Designing a minibinder for a lipoamide acyltransferase

The surface covered by this binder is a patch of strands, helices and loops, where nonpolar side chains lie among polar groups. It belongs to the lipoamide acyltransferase component of the branched-chain alpha-keto acid dehydrogenase complex from Actinomycetota, possibly a single domain of that protein.

Target sequence: MIMSQAVSAHAFSVVEVDYANVDATRSEVKDQWKQSEGFTLTYLPFIARAIVDALAEYPNLNASIEADKLVVHNYVDLGIAVDLEFQGLLVPVVRSADDKRLRAIAREISDLATRARTRKLTPDEIQGGTFTISNNGSAGSVLTMPIINQPQVAIMSTDAIVRKPVVARLSDGSESIAIHPIGNLAMSWDHRAFDGAYAAGFLAKVKRVLETQDWSAEI

Starting binder, a helical protein of 87 residues: SKEEETEIFYKLVELGNKIVKLQKKVSEEGDKEAEKERDEVIREAKEIIKKTSDKSKFFEIFIKSIRNVASDEIYKQIIKRIDYIFN

The two are predicted to dock like this:
Amino acid sequence: MIMSQAVSAHAFSVVEVDYANVDATRSEVKDQWKQSEGFTLTYLPFIARAIVDALAEYPNLNASIEADKLVVHNYVDLGIAVDLEFQGLLVPVVRSADDKRLRAIAREISDLATRARTRKLTPDEIQGGTFTISNNGSAGSVLTMPIINQPQVAIMSTDAIVRKPVVARLSDGSESIAIHPIGNLAMSWDHRAFDGAYAAGFLAKVKRVLETQDWSAEI
Amino acid sequence: SKEEETEIFYKLVELGNKIVKLQKKVSEEGDKEAEKERDEVIREAKEIIKKTSDKSKFFEIFIKSIRNVASDEIYKQIIKRIDYIFN
Repeated sequence: MIMSQAVSAHAFSVVEVDYANVDATRSEVKDQWKQSEGFTLTYLPFIARAIVDALAEYPNLNASIEADKLVVHNYVDLGIAVDLEFQGLLVPVVRSADDKRLRAIAREISDLATRARTRKLTPDEIQGGTFTISNNGSAGSVLTMPIINQPQVAIMSTDAIVRKPVVARLSDGSESIAIHPIGNLAMSWDHRAFDGAYAAGFLAKVKRVLETQDWSAEI
Repeated sequence: SKEEETEIFYKLVELGNKIVKLQKKVSEEGDKEAEKERDEVIREAKEIIKKTSDKSKFFEIFIKSIRNVASDEIYKQIIKRIDYIFN
């Protein structure tokens, strides 16, 4: 039996994300969305979309270690970790996330999470996955070092998003204080698959997409 | 049959989580009672898996349930015991 080495190659990286742009979109569509979809549009579908976009530019994160080889996937099957209230963890998979828009991803995340918690997932729905998101913010965590879902090479933790004072630059060049929703994205990753500069580039891309994308165009 | 598979699925996930909690006690506290209980839970999982029609699938589910909640160090310790008890 081949076992993991005692000296792990796992590493940990973090970015802070300003969710003001995402939150503006969520607030704009809130009532219409709840009426048409029947569930709340959370931050998680936006984070998933940003990750999918970034994986296209940083494909080594969308990989598995198999028989000491890096297998890079040309599709994104996105695992969504769901805690079963201290009875365990399931990671249902949003299949072909790279072919789905925000609404479809939001629907699938909502459905999978609900069915995970009501004991209605099937075993086939937790098979596979190429990258994983763990939502630890609902438990109040501000920074979590997530556990990689082997044989995948990386996992992202989404931690608590809280309103914080931030510096805002006004049009006249002066600065003021604004209140924005701020949260950490933390990633555990396998140093055998890529290095810290690659990890930093990926996280910077995820942050940039979340902070600057025209999310209204995706609704 | 799908209801039966779903029950086995969730049961194995629960057993996997319990094994991790017990292994932490073994590793952090040297808890000999947890060590015995951990092995009993592993044997329970083995018996459940042996009775399934797709042993490989449910073994993978069981292992993944442990992997999902265990650190690398704890996972390695558990896998050694699983390998011993299952073989």

All structures and effects on binding described here are computed, not measured. Every substitution is in the binder, and each design is built from and compared with the current lead, initially the starting binder.

Design 1. What does Glu5Lys/Glu14Asn/Glu60Gln do to the starting binder? Result: It is predicted to be strongly deleterious, and no reliable complex emerges. Glu14, in binder helix 1, forms a salt bridge with target Arg119 that the shorter, uncharged Asn cannot reproduce. Binder Glu5 and Glu60 have no lasting target contacts, so the bridge is the likeliest loss, though it is not tested alone.

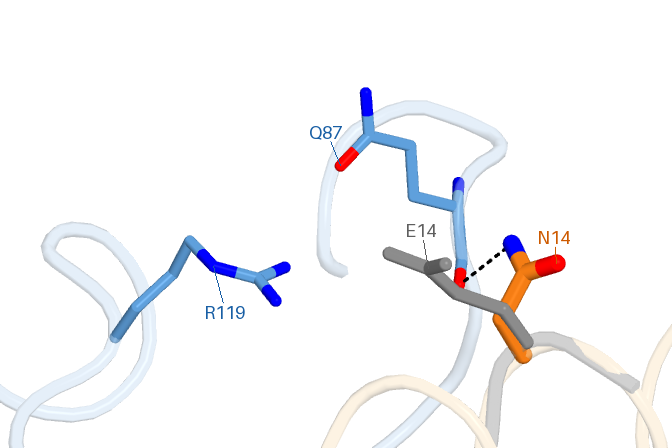
Glu14Asn near target Gln87 and Arg119, with the old side chain gray, the new one orange and target residues blue. Each close-up shows one of several predicted models, with close polar atoms joined by dashes; the text goes by what most predictions agree on, which may be fewer bonds.

Design 2. How does Val69Ile/Ala70Tyr/Ser71Trp fare? Result: The prediction is strongly deleterious, with the binder's placement uncertain. Val69, in binder helix 3, rests against target Leu89, while the next two residues sit in a loop and only graze target Ile147. All three replacements are larger, so crowding is a plausible cause.

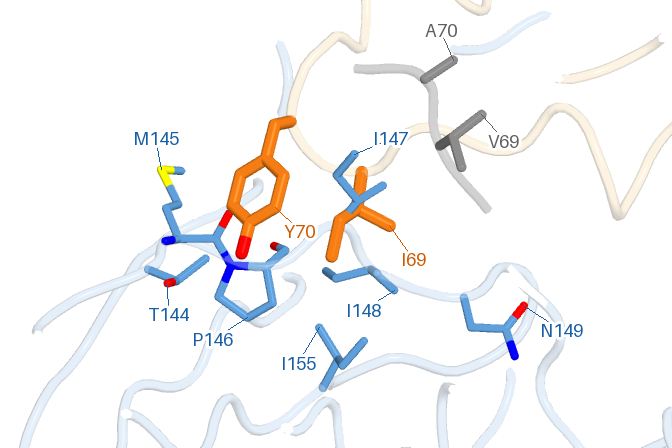
Val69Ile and Ala70Tyr overlaid on the earlier pose, near target residues Thr144 to Asn149.

Design 3. What follows from Phe58Ile/Ala70Glu? Result: This pair is predicted to be deleterious. Binder position 58 makes no sustained target contact with either side chain, and Glu70 loses alanine's light touch on target Ile147. The binder shifts, gaining contacts with target Gly88, Pro123 and Gln127. Its Lys64, however, loses a hydrogen bond to target Asn149, and its Asn68 loses one to the target Leu89 backbone. The new packing apparently fails to compensate.

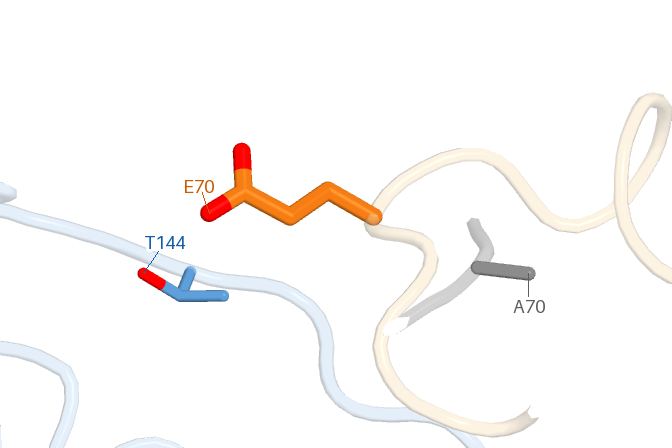
Ala70Glu near target Thr144, with the old binder overlaid on the new pose.

Design 4. What is the effect of Phe9Trp/Ile79Val? Result: A strongly deleterious effect is predicted, leaving no dependable pose. Phe9, in binder helix 1, nestles among target Leu90, Leu121, Thr122, Pro123 and Ile126, where the larger Trp ring may not fit. Ile79, in binder helix 4, has no persistent target contact, although shrinking it could affect the fold.

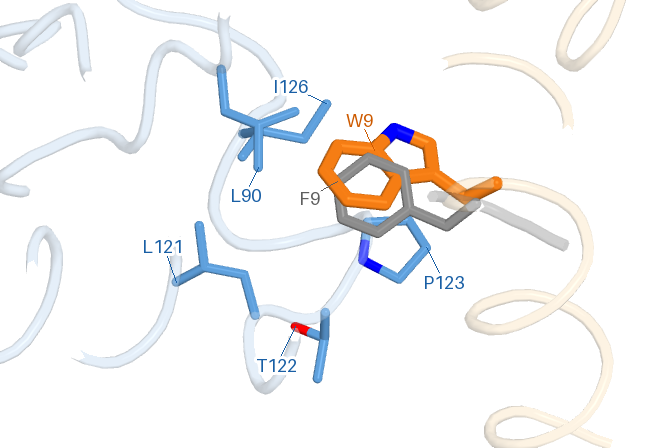
Phe9Trp among target Leu90, Leu121, Thr122, Pro123 and Ile126.

Design 5. How does Lys2His/Asn17Ser/Asn68Leu compare? Result: It is predicted to be beneficial and becomes the current lead. In binder helix 1, His2 gains a contact with target Thr122, while Ser17 gives up asparagine's hydrogen bond to the target Phe86 backbone and only brushes Gln87 and Gly88. In helix 3, Leu68 trades a hydrogen bond to the target Leu89 backbone for packing against target Val91 and Asn149. Added packing may outweigh the lost bonds, but no single substitution can be credited.

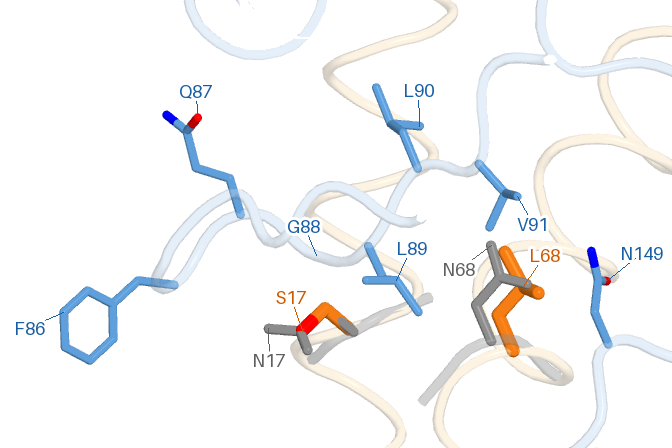
Asn68Leu and Asn17Ser beside target Phe86 to Val91 and Asn149.

Design 6. What happens with Lys11Arg/Lys64Glu? Result: The combination is predicted to be deleterious. Lys64, in binder helix 3, donates hydrogen bonds to target Asn149 and the Gln150 backbone. The shorter Glu, an acceptor, loses these and merely skims target Ile126 and Asn149. This probably matters more than binder position 11 losing its faint contact with target Arg119, or binder Phe58 newly meeting target Pro123.

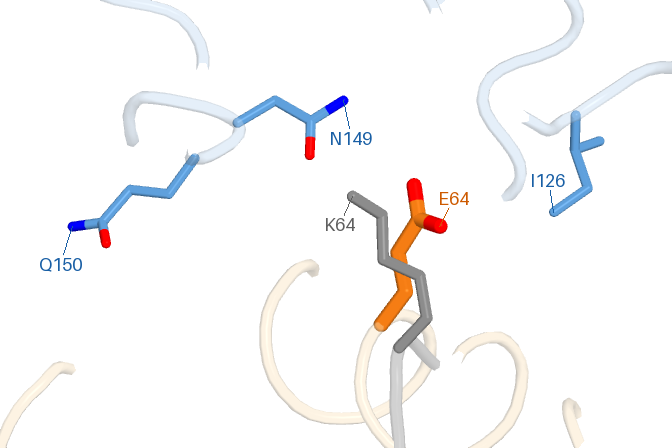
Lys64Glu near target Ile126, Asn149 and Gln150.

Design 7. What does Tyr10Glu/Val13Met change? Result: It is predicted to be strongly deleterious, and the model cannot place the binder with confidence. Tyr10, in binder helix 1, lies against target Leu84, Leu90 and Arg119 and hydrogen-bonds to the backbone of Arg115, Ala116 and Leu121. Glu has neither its ring nor its donor hydroxyl. Replacing binder Val13 with the longer Met could also crowd target Leu90.

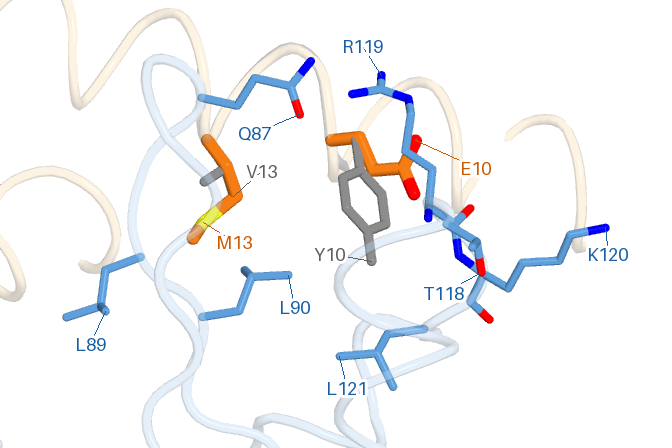
Tyr10Glu and Val13Met overlaid on the earlier pose, near target Leu90, Arg119 and Leu121.

Design 8. What does Lys57Leu do alone? Result: The substitution is predicted to be beneficial and joins the current lead. Lys57, in binder helix 3, has no stable target contact, whereas Leu lightly touches target Pro123 and Gln127. A nonpolar side chain may suit this edge of the interface, though so slight a contact hardly explains the gain.

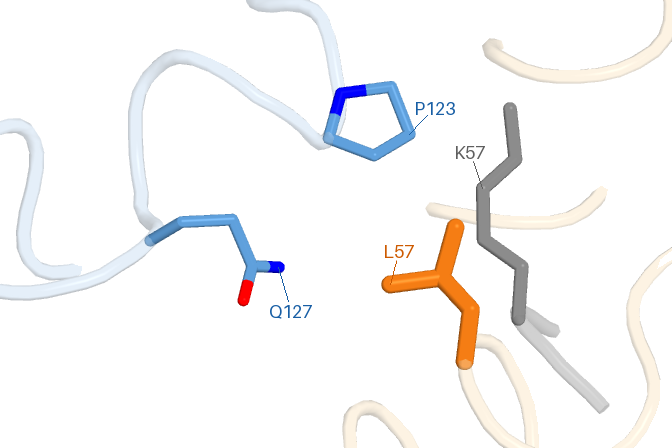
Lys57Leu beside target Pro123 and Gln127.

Design 9. How does Tyr10Asn/Phe59Leu/Ile61Tyr perform? Result: The predicted effect is strongly deleterious, with no trustworthy complex. Asn can form hydrogen bonds but is probably too short to replace binder Tyr10 against the target's leucines and backbone. In binder helix 3, Phe59 only grazes target Met1, while Ile61 leans on target Pro123, where Tyr adds bulk. Any of these could contribute.

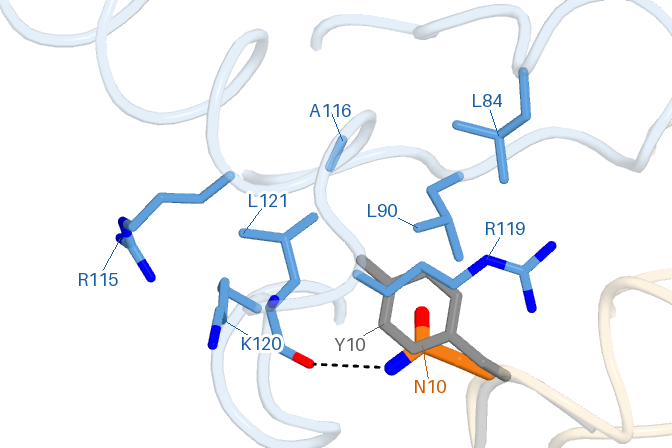
Tyr10Asn near target Leu84, Leu90, Arg115, Ala116, Arg119 and Leu121.

Design 10. What comes of Tyr10Gln/Lys64Asp/Lys76Val? Result: This set is predicted to be strongly deleterious, again without a credible pose. Gln lacks the flat ring of binder Tyr10, and Asp cannot donate the hydrogen bonds of binder Lys64. Lys76, in helix 4, has only marginal contact with target Val7. The Glu, Asn and Gln designs together suggest that polarity alone cannot replace Tyr10, although each carries other substitutions.

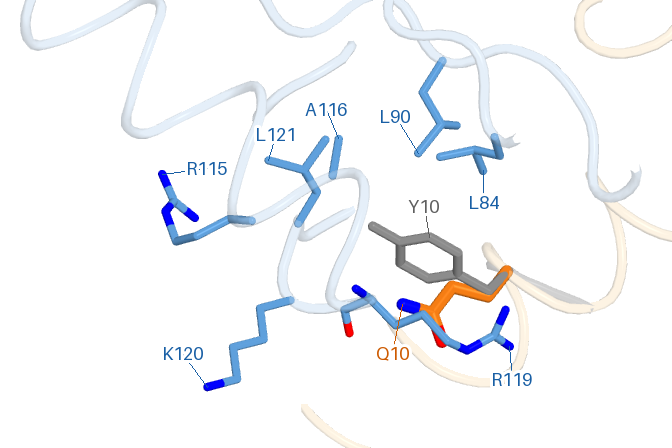
Tyr10Gln overlaid on the earlier pose, near target Leu84, Leu90 and Arg119.

Design 11. What difference does Ile79Tyr make? Result: It is predicted to be neutral and is not kept. Binder Ile79 just reaches target Met3 in the current lead, and Tyr makes no lasting target contact. There seems to be little interaction here to lose.

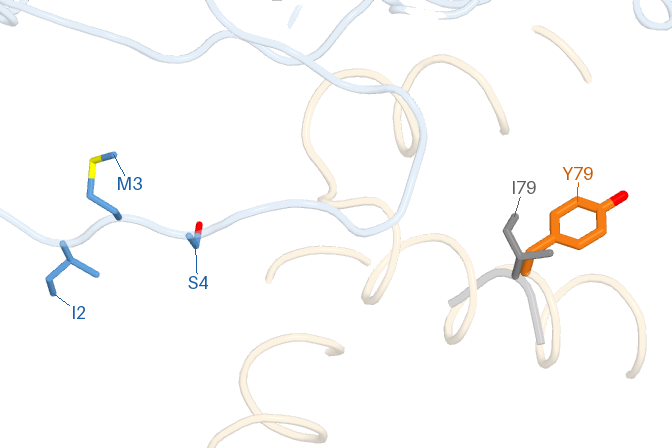
Ile79Tyr near target Ile2, Met3 and Ser4.

Design 12. How does Leu68Ile compare? Result: The swap is predicted to be deleterious. Binder Leu68 now sits against target Leu89, Val91 and Asn149, but Ile keeps only Leu89. Binder Lys64 also loses its hydrogen bonds to target Asn149 and Gln150, although binder Tyr10 gains one to the target Lys120 backbone. Leu and Ile are isomers, so shape is the likely issue: Ile branches nearer the backbone.

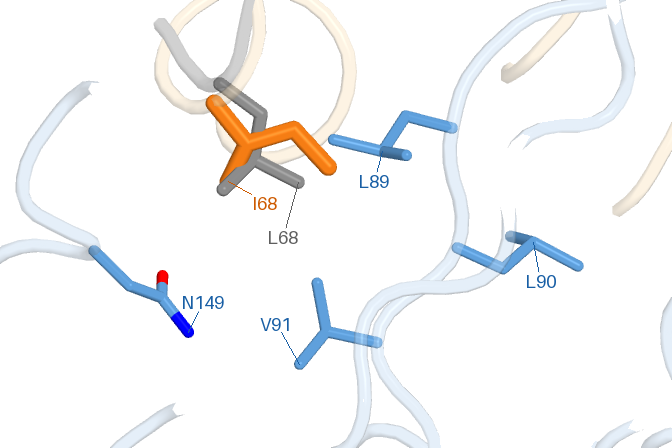
Leu68Ile beside target Leu89, Val91 and Asn149.

Design 13. What does Phe9Met/Asp83Glu do? Result: The pair is predicted to be beneficial, and both substitutions enter the current lead. Binder Met9 touches the same target residues as Phe did. In helix 4, Glu83 lies against target Met3, whereas Asp only brushed target Ile2. Binder Glu5 now meets target Pro123, and binder Thr6 contacts target Lys120 and hydrogen-bonds to the Leu121 backbone. Flexible Met may let helix 1 settle closer, but its share cannot be separated from that of Glu83.

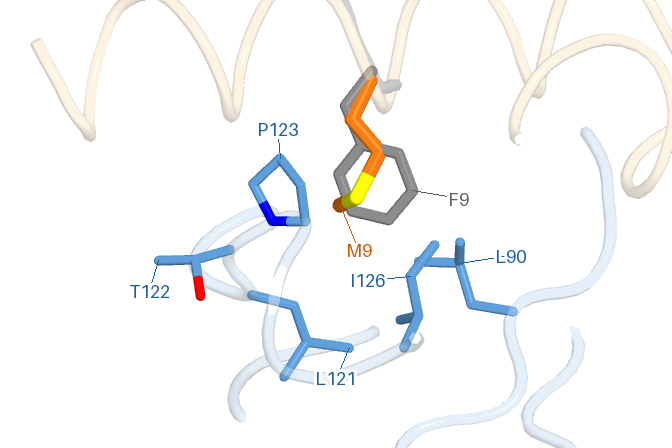
Phe9Met among target Leu90, Leu121, Thr122, Pro123 and Ile126.

Design 14. What is the effect of Ile61Glu? Result: A deleterious change is predicted. Binder Ile61 covers target Pro123 and Ile126. Glu keeps the Ile126 contact and adds a hydrogen bond to target Gln127, but leaves Pro123, and binder Lys64 loses its bonds to target Asn149 and Gln150. The new bond seems a poor exchange for nonpolar packing and those existing bonds.

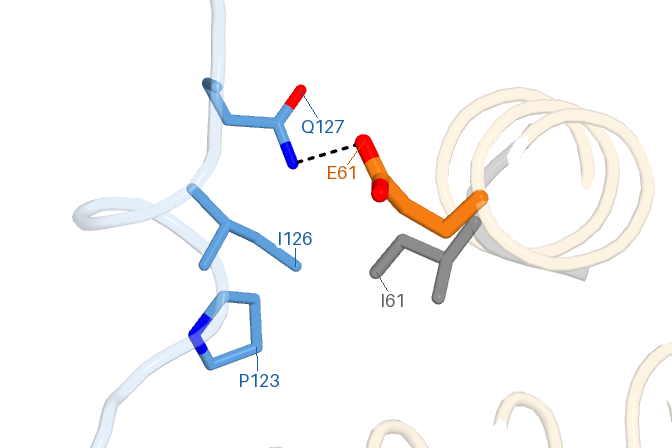
Ile61Glu near target Pro123, Ile126 and Gln127.

Design 15. What does Glu5Lys do alone? Result: The charge reversal is predicted to be neutral, and the current lead stands. Either binder side chain rests on target Pro123, probably through its carbon chain. This points toward the other substitutions in design 1, although the surrounding sequence has since changed.

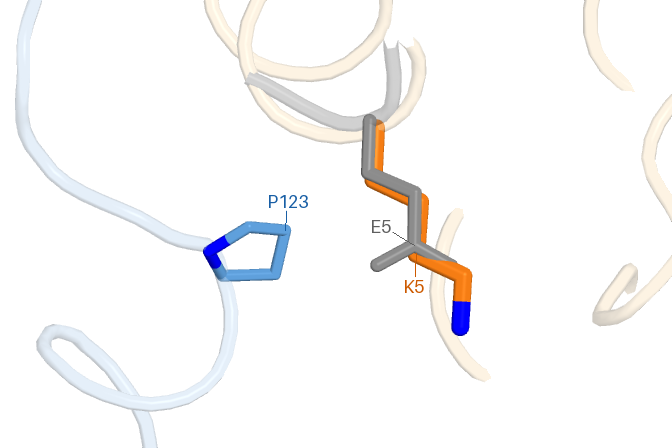
Glu5Lys beside target Pro123.

The best binder overall is design 13, which carries Lys2His/Phe9Met/Asn17Ser/Lys57Leu/Asn68Leu/Asp83Glu. It has a confidently modelled interface and is predicted to bind far better than the starting binder.

Final sequence: SHEEETEIMYKLVELGSKIVKLQKKVSEEGDKEAEKERDEVIREAKEIIKKTSDKSLFFEIFIKSIRLVASDEIYKQIIKRIEYIFN

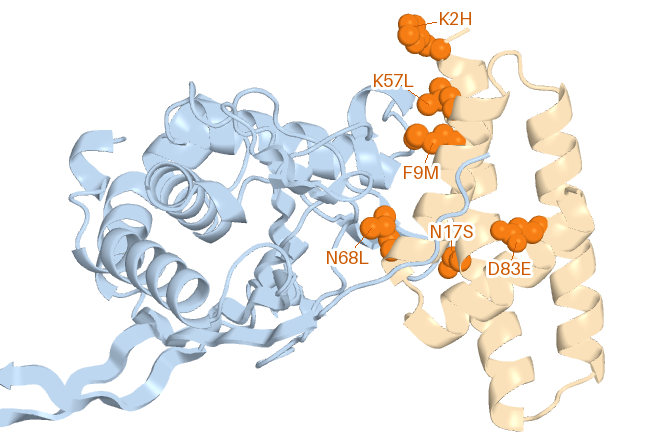
The final complex, with the target pale blue, the binder pale orange and side chains that differ from the start as orange spheres.

What does this target want from a binder? In binder helix 1, the predictions favor a nonpolar residue no bulkier than Phe at position 9, facing target Leu90, Pro123 and Ile126. They favor Tyr10 for combined ring packing and backbone hydrogen bonding, and an acidic residue at 14 opposite target Arg119. These preferences are inferred from combined substitutions. Binder position 5 accepts either charge.

In binder helix 3, single substitutions support Leu57 near target Gln127, nonpolar Ile61 over target Pro123, and Leu rather than Ile at 68, against target Leu89, Val91 and Asn149. A long hydrogen-bond donor at 64 also appears valuable for reaching target Asn149 and Gln150. Helix 4 adds contacts with target Met3, though its position 79 tolerates Tyr.

The predictions argue against acidic residues at binder positions 61 and 64, smaller polar replacements for Tyr10, and added bulk at position 9 or in the loop after helix 3.